Q: How does a small helical protein grip a surface made largely of aromatic and aliphatic side chains? The target is a type 11 methyltransferase from Desulfobacterales, and the binder is a 69-residue minibinder.

Target: MKNTGKNQWYDGYLYGWFFDPVETANRQMILDFVPEGSTVLDVGCGTGRLALELAAKCRHVTGVDLSRRMLAYCERQKNKRGVKNLDFAFGDSTRLAQDLDRSYDVAVTSLALHEMGPDERHATVRAMAAVADRLVISDHTVPQPATLPGFVIHLMEWSLGGRDIFPLYREYVVSGGILGALERCGLSPDRQRMDRHGIRHVVTASTRTDVLRDPLP

Starting binder: MTREERIAELLRAAIRLYRAYLASKKTPEGRREFERERRRLIRSLEEDLRADPGNEQARFILDSLRRAG

Predicted structure:
Amino acid sequence: MKNTGKNQWYDGYLYGWFFDPVETANRQMILDFVPEGSTVLDVGCGTGRLALELAAKCRHVTGVDLSRRMLAYCERQKNKRGVKNLDFAFGDSTRLAQDLDRSYDVAVTSLALHEMGPDERHATVRAMAAVADRLVISDHTVPQPATLPGFVIHLMEWSLGGRDIFPLYREYVVSGGILGALERCGLSPDRQRMDRHGIRHVVTASTRTDVLRDPLP
Amino acid sequence: MTREERIAELLRAAIRLYRAYLASKKTPEGRREFERERRRLIRSLEEDLRADPGNEQARFILDSLRRAG
Repeated sequence: MKNTGKNQWYDGYLYGWFFDPVETANRQMILDFVPEGSTVLDVGCGTGRLALELAAKCRHVTGVDLSRRMLAYCERQKNKRGVKNLDFAFGDSTRLAQDLDRSYDVAVTSLALHEMGPDERHATVRAMAAVADRLVISDHTVPQPATLPGFVIHLMEWSLGGRDIFPLYREYVVSGGILGALERCGLSPDRQRMDRHGIRHVVTASTRTDVLRDPLP
Repeated sequence: MTREERIAELLRAAIRLYRAYLASKKTPEGRREFERERRRLIRSLEEDLRADPGNEQARFILDSLRRAG
């Protein structure tokens, strides 16, 4: 019987080999769409890694998350690096206008929408549009390509999402992903970019104060 | 083996399969390894579905693997 520790170490290397470049490319695509000097809201900021990278080129970044544990981690990382133009706040992504008392040039969310049911997803998109002039949204491409990287994404979501999140991911796919959510919220995408595998994409949309205009043209 | 451990095993196998796929473009040995690993993973998922035919998640995953090139 083989050494279990060696097998785990070897498999951990393969996981990082695949996912680390994917995550790096995803953040870079988001950064490319956010103008230098912008004020930015990062919705569902998680560990704060994207928010930290945004802060390096933006005038100000606010990161919002529902996990107080994640926000505590974010504050430690901000303080460790001496970042002054970045703030973190507890907040519900569907209540941004009520919970935040300012506007932003850009609202960003990454890898959050596929974990929401349709009502929460649409409410989140609408809330982002209410507080920012522009949306930059990144998530899994829909449809995923019929390739091994696309298959790996489906398995990753099954593995990490389990019984609770994987059905939401499947519904996200059936509903057309980011583009479907924008359409349901009366927003039109203007730019899109995919990573080299076609498994993640970033979509932008203008929201201006009058963007939540009448669904009829 | 728990459900979570099984799915993690499948994910690692899928990443190995993708690595073998990349090698298959370079050498005949890589091509043989890819075909062997693909058949092994397909059979493993088919066994999961035989044991639990109502596992819609595993069916979705197997269908995705069969479509993947």

A: Such a surface offers few charges to pair with, so much depends on matching shapes and burying nonpolar area. The binder's first and third helices do most of the touching. All structures and binding effects here are computed, and none is measured.

Q: Would ordering Q57E give me a better binder than the start?

A: No, a predicted equivalent. On the third helix, glutamine rests against the target's W158 and F166. The similarly shaped glutamate keeps both and hydrogen-bonds to W158, without a clear benefit. The start remains the incumbent, the best design so far.

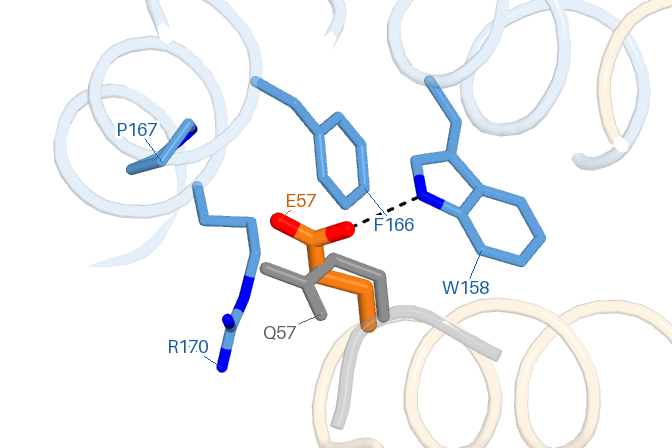
Q57E, with the old side chain in gray, the new one in orange, and target residues including W158 and F166 in blue. These views use one predicted model apiece and draw its polar contacts as dashes; the text counts only contacts that most of the models share.

Q: Say what I15L does to the interaction with the target.

A: It is predicted to tighten it. Isoleucine, on the first helix, touches the target's L14 and W17. Leucine keeps L14 and trades W17 for Y15, F18 and V152. Branching farther from the backbone probably lets it settle into this hydrophobic patch. I15L joins the incumbent.

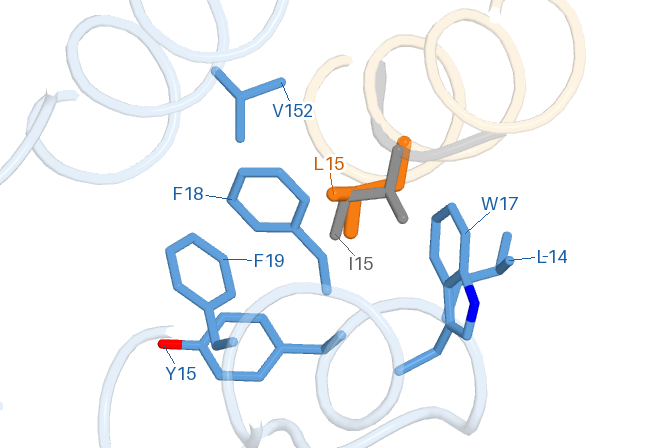
I15L among target L14, Y15, W17, F18 and V152.

Q: Up, down or flat: how does Q57W affect binding?

A: Down, in the prediction. Tryptophan keeps the target's W158 and reaches L155 but gives up F166. The binder's A58, F60 and I61 each lose a partner too, suggesting that the bulky ring disturbs how the third helix sits. Q57 stays.

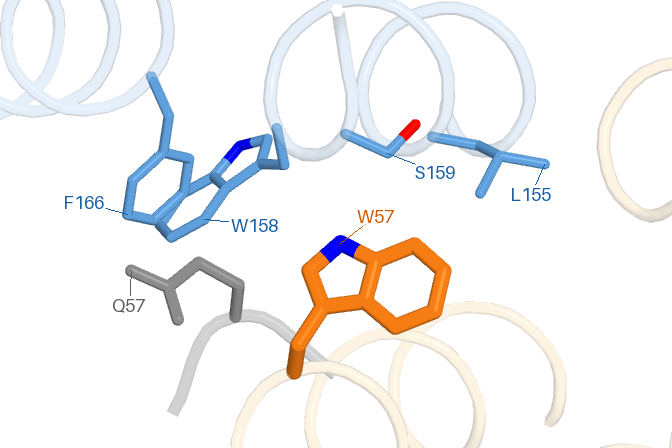
Q57W beside target L155, W158 and F166.

Q: Would Y21W give me a better binder?

A: Yes, a better one is predicted. This first-helix tyrosine touches only the target's L148, while tryptophan also covers P149 and H197. The binder's Y18 gains a hydrogen bond to H197 as well. There seems to be room here for a broader ring, and Y21W is carried forward.

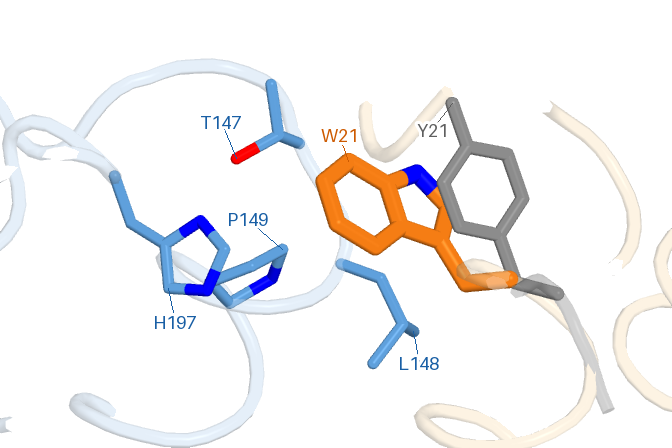
Y21W near target L148, P149 and H197.

Q: What does Q57W do to the interaction on this new incumbent?

A: It loosens it greatly in the model. Here glutamine hydrogen-bonds to the target's W158 and lies against both W158 and F166. Tryptophan retains only the packing on W158, and the binder's I7 and W21 lose contacts elsewhere. A slim polar side chain appears to fit better, so Q57 stays.

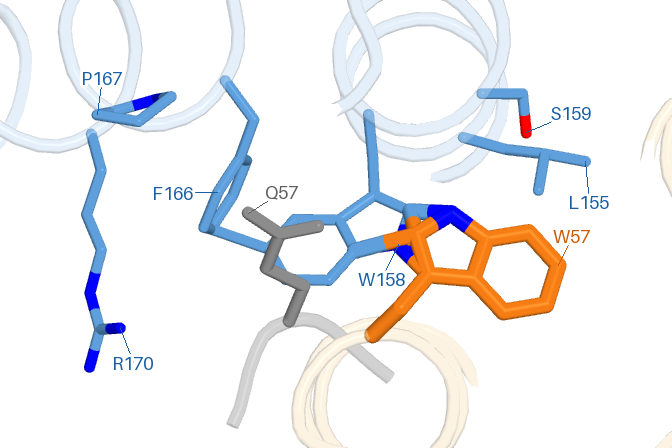
Q57W with target W158, F166 and R170.

Q: Up, down or flat for L10R, Y18V, L41N and A68K together?

A: Far down, as computed, with no reliable placement of the binder. In the incumbent, L10 meets the target's L155 and W158, Y18 meets W17, F18, P149 and H197, L41 meets F151, and A68 meets T147. Putting charged or polar groups at nonpolar contacts and removing a ring could all hurt, but the trial cannot separate them. None is kept.

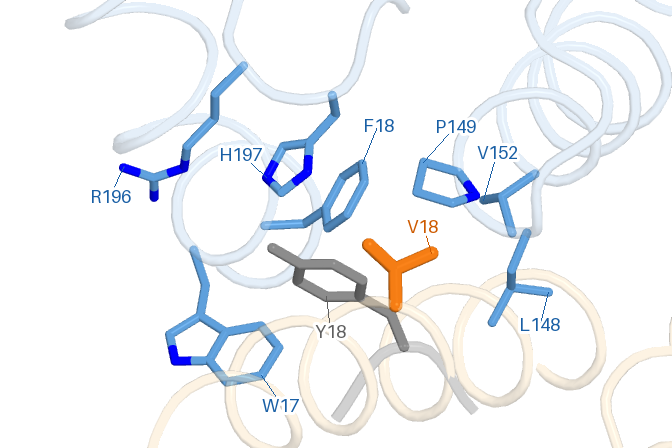
Y18V facing target W17, F18, P149 and H197.

Q: Would ordering S64Y get me a better binder?

A: No, a much worse one is expected. The small third-helix serine sits against the target's H154. With tyrosine the complex has no dependable arrangement, perhaps because the ring cannot fit between the two proteins. S64 stays.

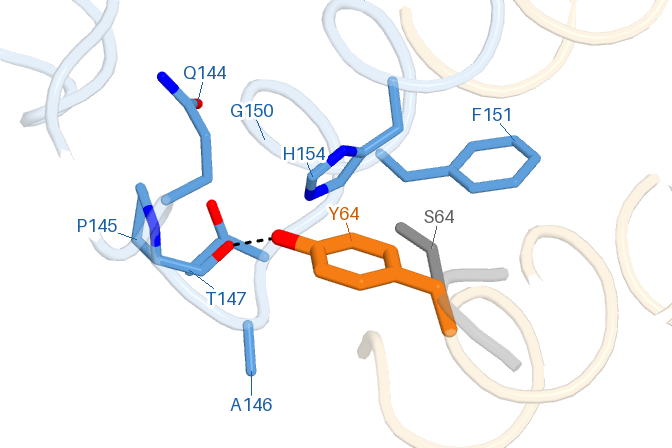
S64Y near target T147, F151 and H154.

Q: Say what R39E does to the interaction.

A: Nothing notable; the predicted interaction holds. Neither side chain at this second-helix position keeps steady contact with the target, which probably explains why reversing the charge matters so little. Elsewhere, the binder's E56 forms a salt bridge with the target's R170, while binder W21 slips off target H197. The incumbent stands.

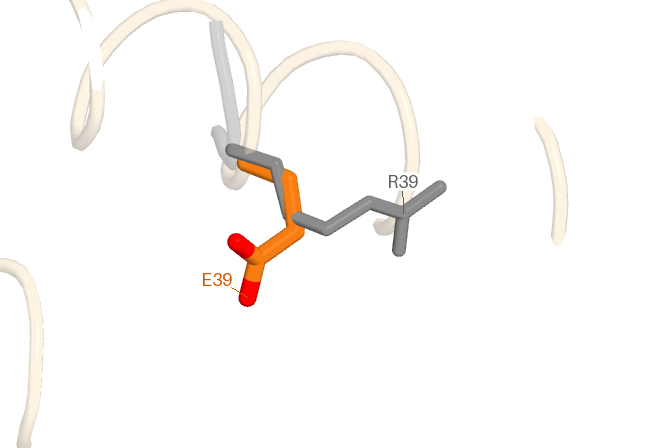
R39E, with no target residue close enough to be drawn.

Q: Is binding up, down or flat with R3T, L15V, S64L and G69M?

A: Predicted binding is far down, and the binder finds no convincing position. Removing R3 could ease repulsion from the target's R163. However, valine has less reach than L15 toward the target's L14, Y15 and F18, and leucine may crowd H154. Methionine also replaces the glycine whose backbone hydrogen-bonds to the target's A146. The cause is unresolved, and the set is dropped.

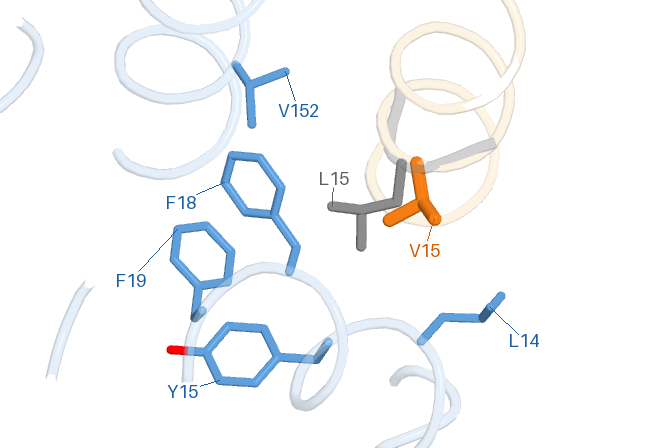
L15V opposite target L14, Y15 and F18.

Q: Would R19Y be a better binder to order?

A: No, it is predicted to be worse. This first-helix arginine lies along the target's Y10 and W17 and hydrogen-bonds to Y10. Tyrosine keeps W17 and touches L14 but loses Y10 altogether. A long, flexible hydrogen-bond donor may suit this spot better than a rigid ring. R19 stays.

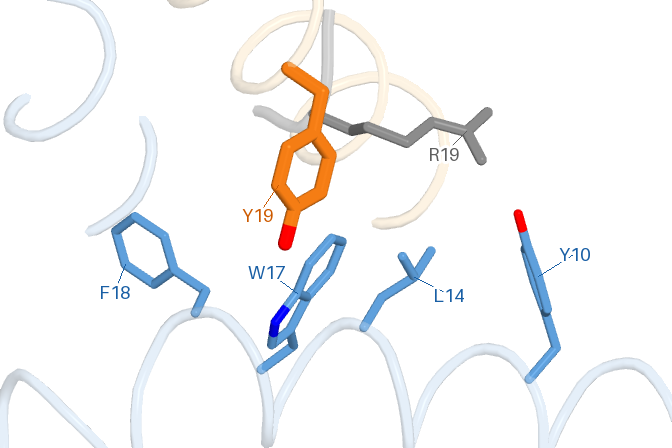
R19Y beside target Y10, L14 and W17.

Q: What does A14S do to the interaction?

A: It loosens the modelled interaction sharply. The first-helix alanine rests on the target's F151, whereas serine only grazes L148, F151 and L155. A hydroxyl in these oily surroundings probably sheds water without finding a replacement partner, and serine is also less favorable in a helix. A14 stays.

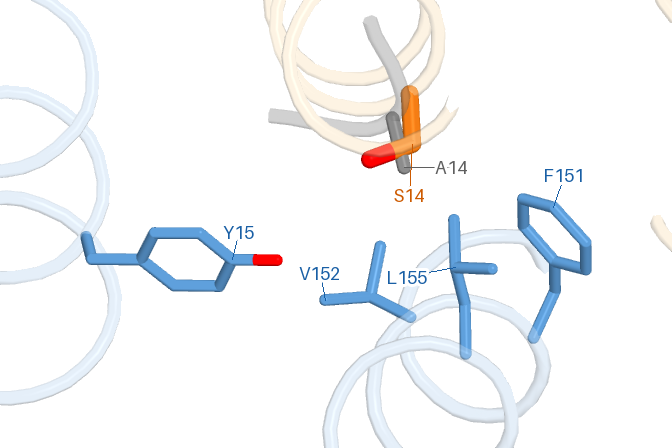
A14S near target F151, V152 and L155.

Q: Up, down or flat for I7V, L10W, R19F and I61F?

A: Far down by prediction, with no trustworthy binding geometry. In the incumbent, I7 and L10 both lean on the target's W158, R19 bonds to Y10, and I61 nestles among F151, H154, L155, W158 and F166. Rings at binder positions 10 and 61 might overfill these spaces, though no single mutation can be blamed. The incumbent is unchanged.

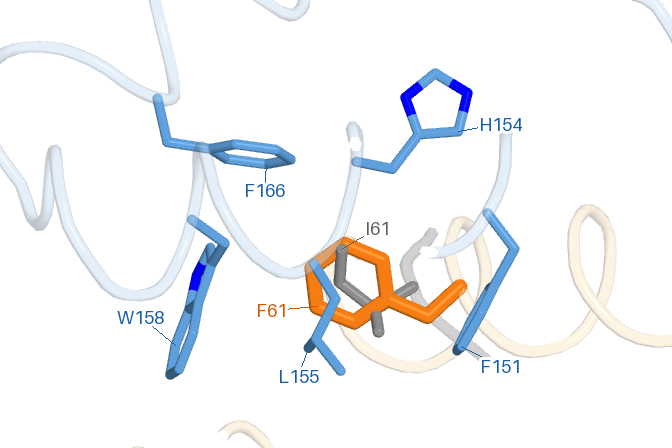
I61F among target F151, H154, L155, W158 and F166.

Q: Would ordering I7Y, L11I, L15M and R67K together give me a better binder?

A: Yes, according to the prediction. Tyrosine at 7 keeps the target's W158 and S159. Isoleucine at 11 keeps M156 and exchanges Y15 and L155 for W9 and S159. Methionine at 15 keeps L14 and F18 and swaps Y15 for V152. Lysine at 67, like arginine, only brushes A146, and the binder's A14 eases away from target F151. Repacking along the first helix is a plausible reason, but the credit belongs to the group, and all four enter the incumbent.

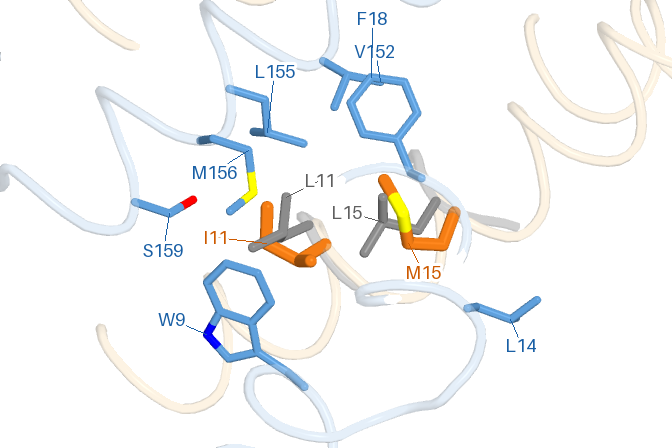
L15M and L11I with target W9, L14, F18, V152, M156 and S159.

Q: Say what E5R, R12K, A14H and Y18F do to the interaction.

A: They are predicted to loosen it severely, leaving the binder's placement uncertain. E5 and R12 have no steady target partners. Histidine puts a polar ring where A14 skims the target's L148, F151 and L155, and phenylalanine lacks the hydroxyl Y18 offers to H197. Those two are the likelier causes, though neither is tested alone. The set is discarded.

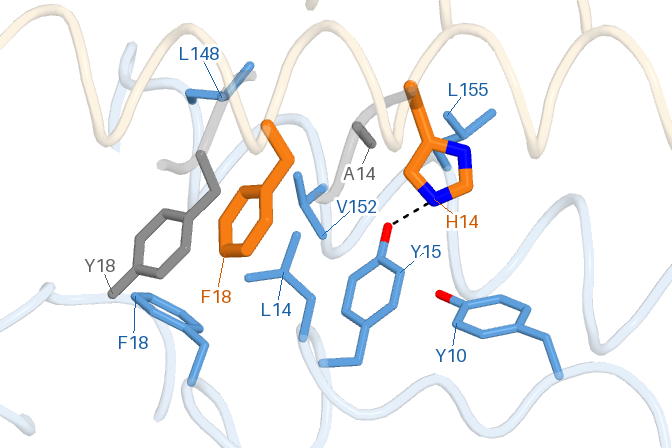
Y18F and A14H near target F18, L148, V152 and L155.

Q: Up, down or flat for R12K, Y18I, F60I and L65F?

A: Far down in the model, without a credible complex. R12 has no steady contact to lose, but isoleucine removes both Y18's ring and its hydrogen bond to the target's H197. F60I takes a ring away from the target's H154, F166 and R170, while L65F adds bulk against F151. Their separate effects are unknown, and none is kept.

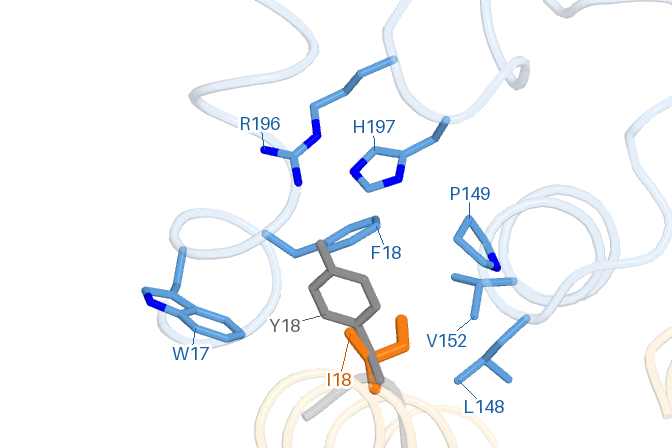
Y18I facing target W17, F18, L148 and H197.

Q: Which design comes out best overall?

A: The one carrying I7Y, L11I, I15M, Y21W and R67K relative to the start. Its predicted binding is far better, and its interface is modelled with confidence.

Final binder: MTREERYAELIRAAMRLYRAWLASKKTPEGRREFERERRRLIRSLEEDLRADPGNEQARFILDSLRKAG

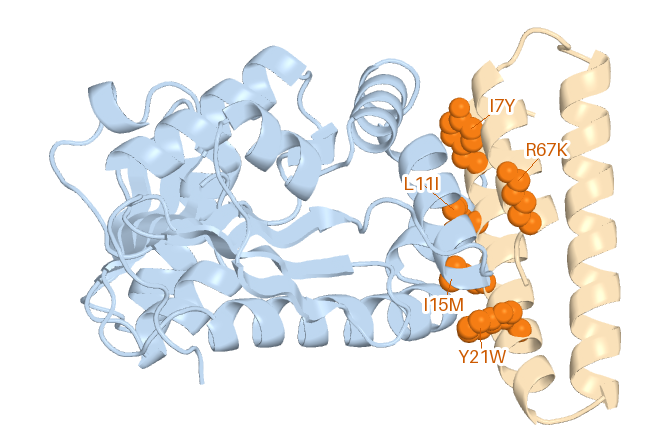
The final complex, with the target in pale blue, the binder in pale orange, and side chains that differ from the start as orange spheres.

Q: What does this target want from a binder?

A: The predictions favor a closely fitted hydrophobic face. On the first helix, that means leucine or, with its companion mutations, methionine at 15 against the target's L14, F18 and V152, and tryptophan at 21 over L148, P149 and H197. Binder Y7, L10 and I11 cover the patch around the target's W9, L155, M156 and W158. On the third helix, F60, I61 and L65 cover the target's F151, H154 and F166. These residues, like Y18 with its hydrogen bond, belong to the best design, though none is tested alone.

The predictions also favor alanine at binder position 14, a small residue at 64, arginine at 19, and glutamine or glutamate at 57. They argue against a hydroxyl at 14, tyrosine at 19 or 64, and tryptophan at 57. Even on this aromatic surface, a larger ring seems to help only where there is room for it.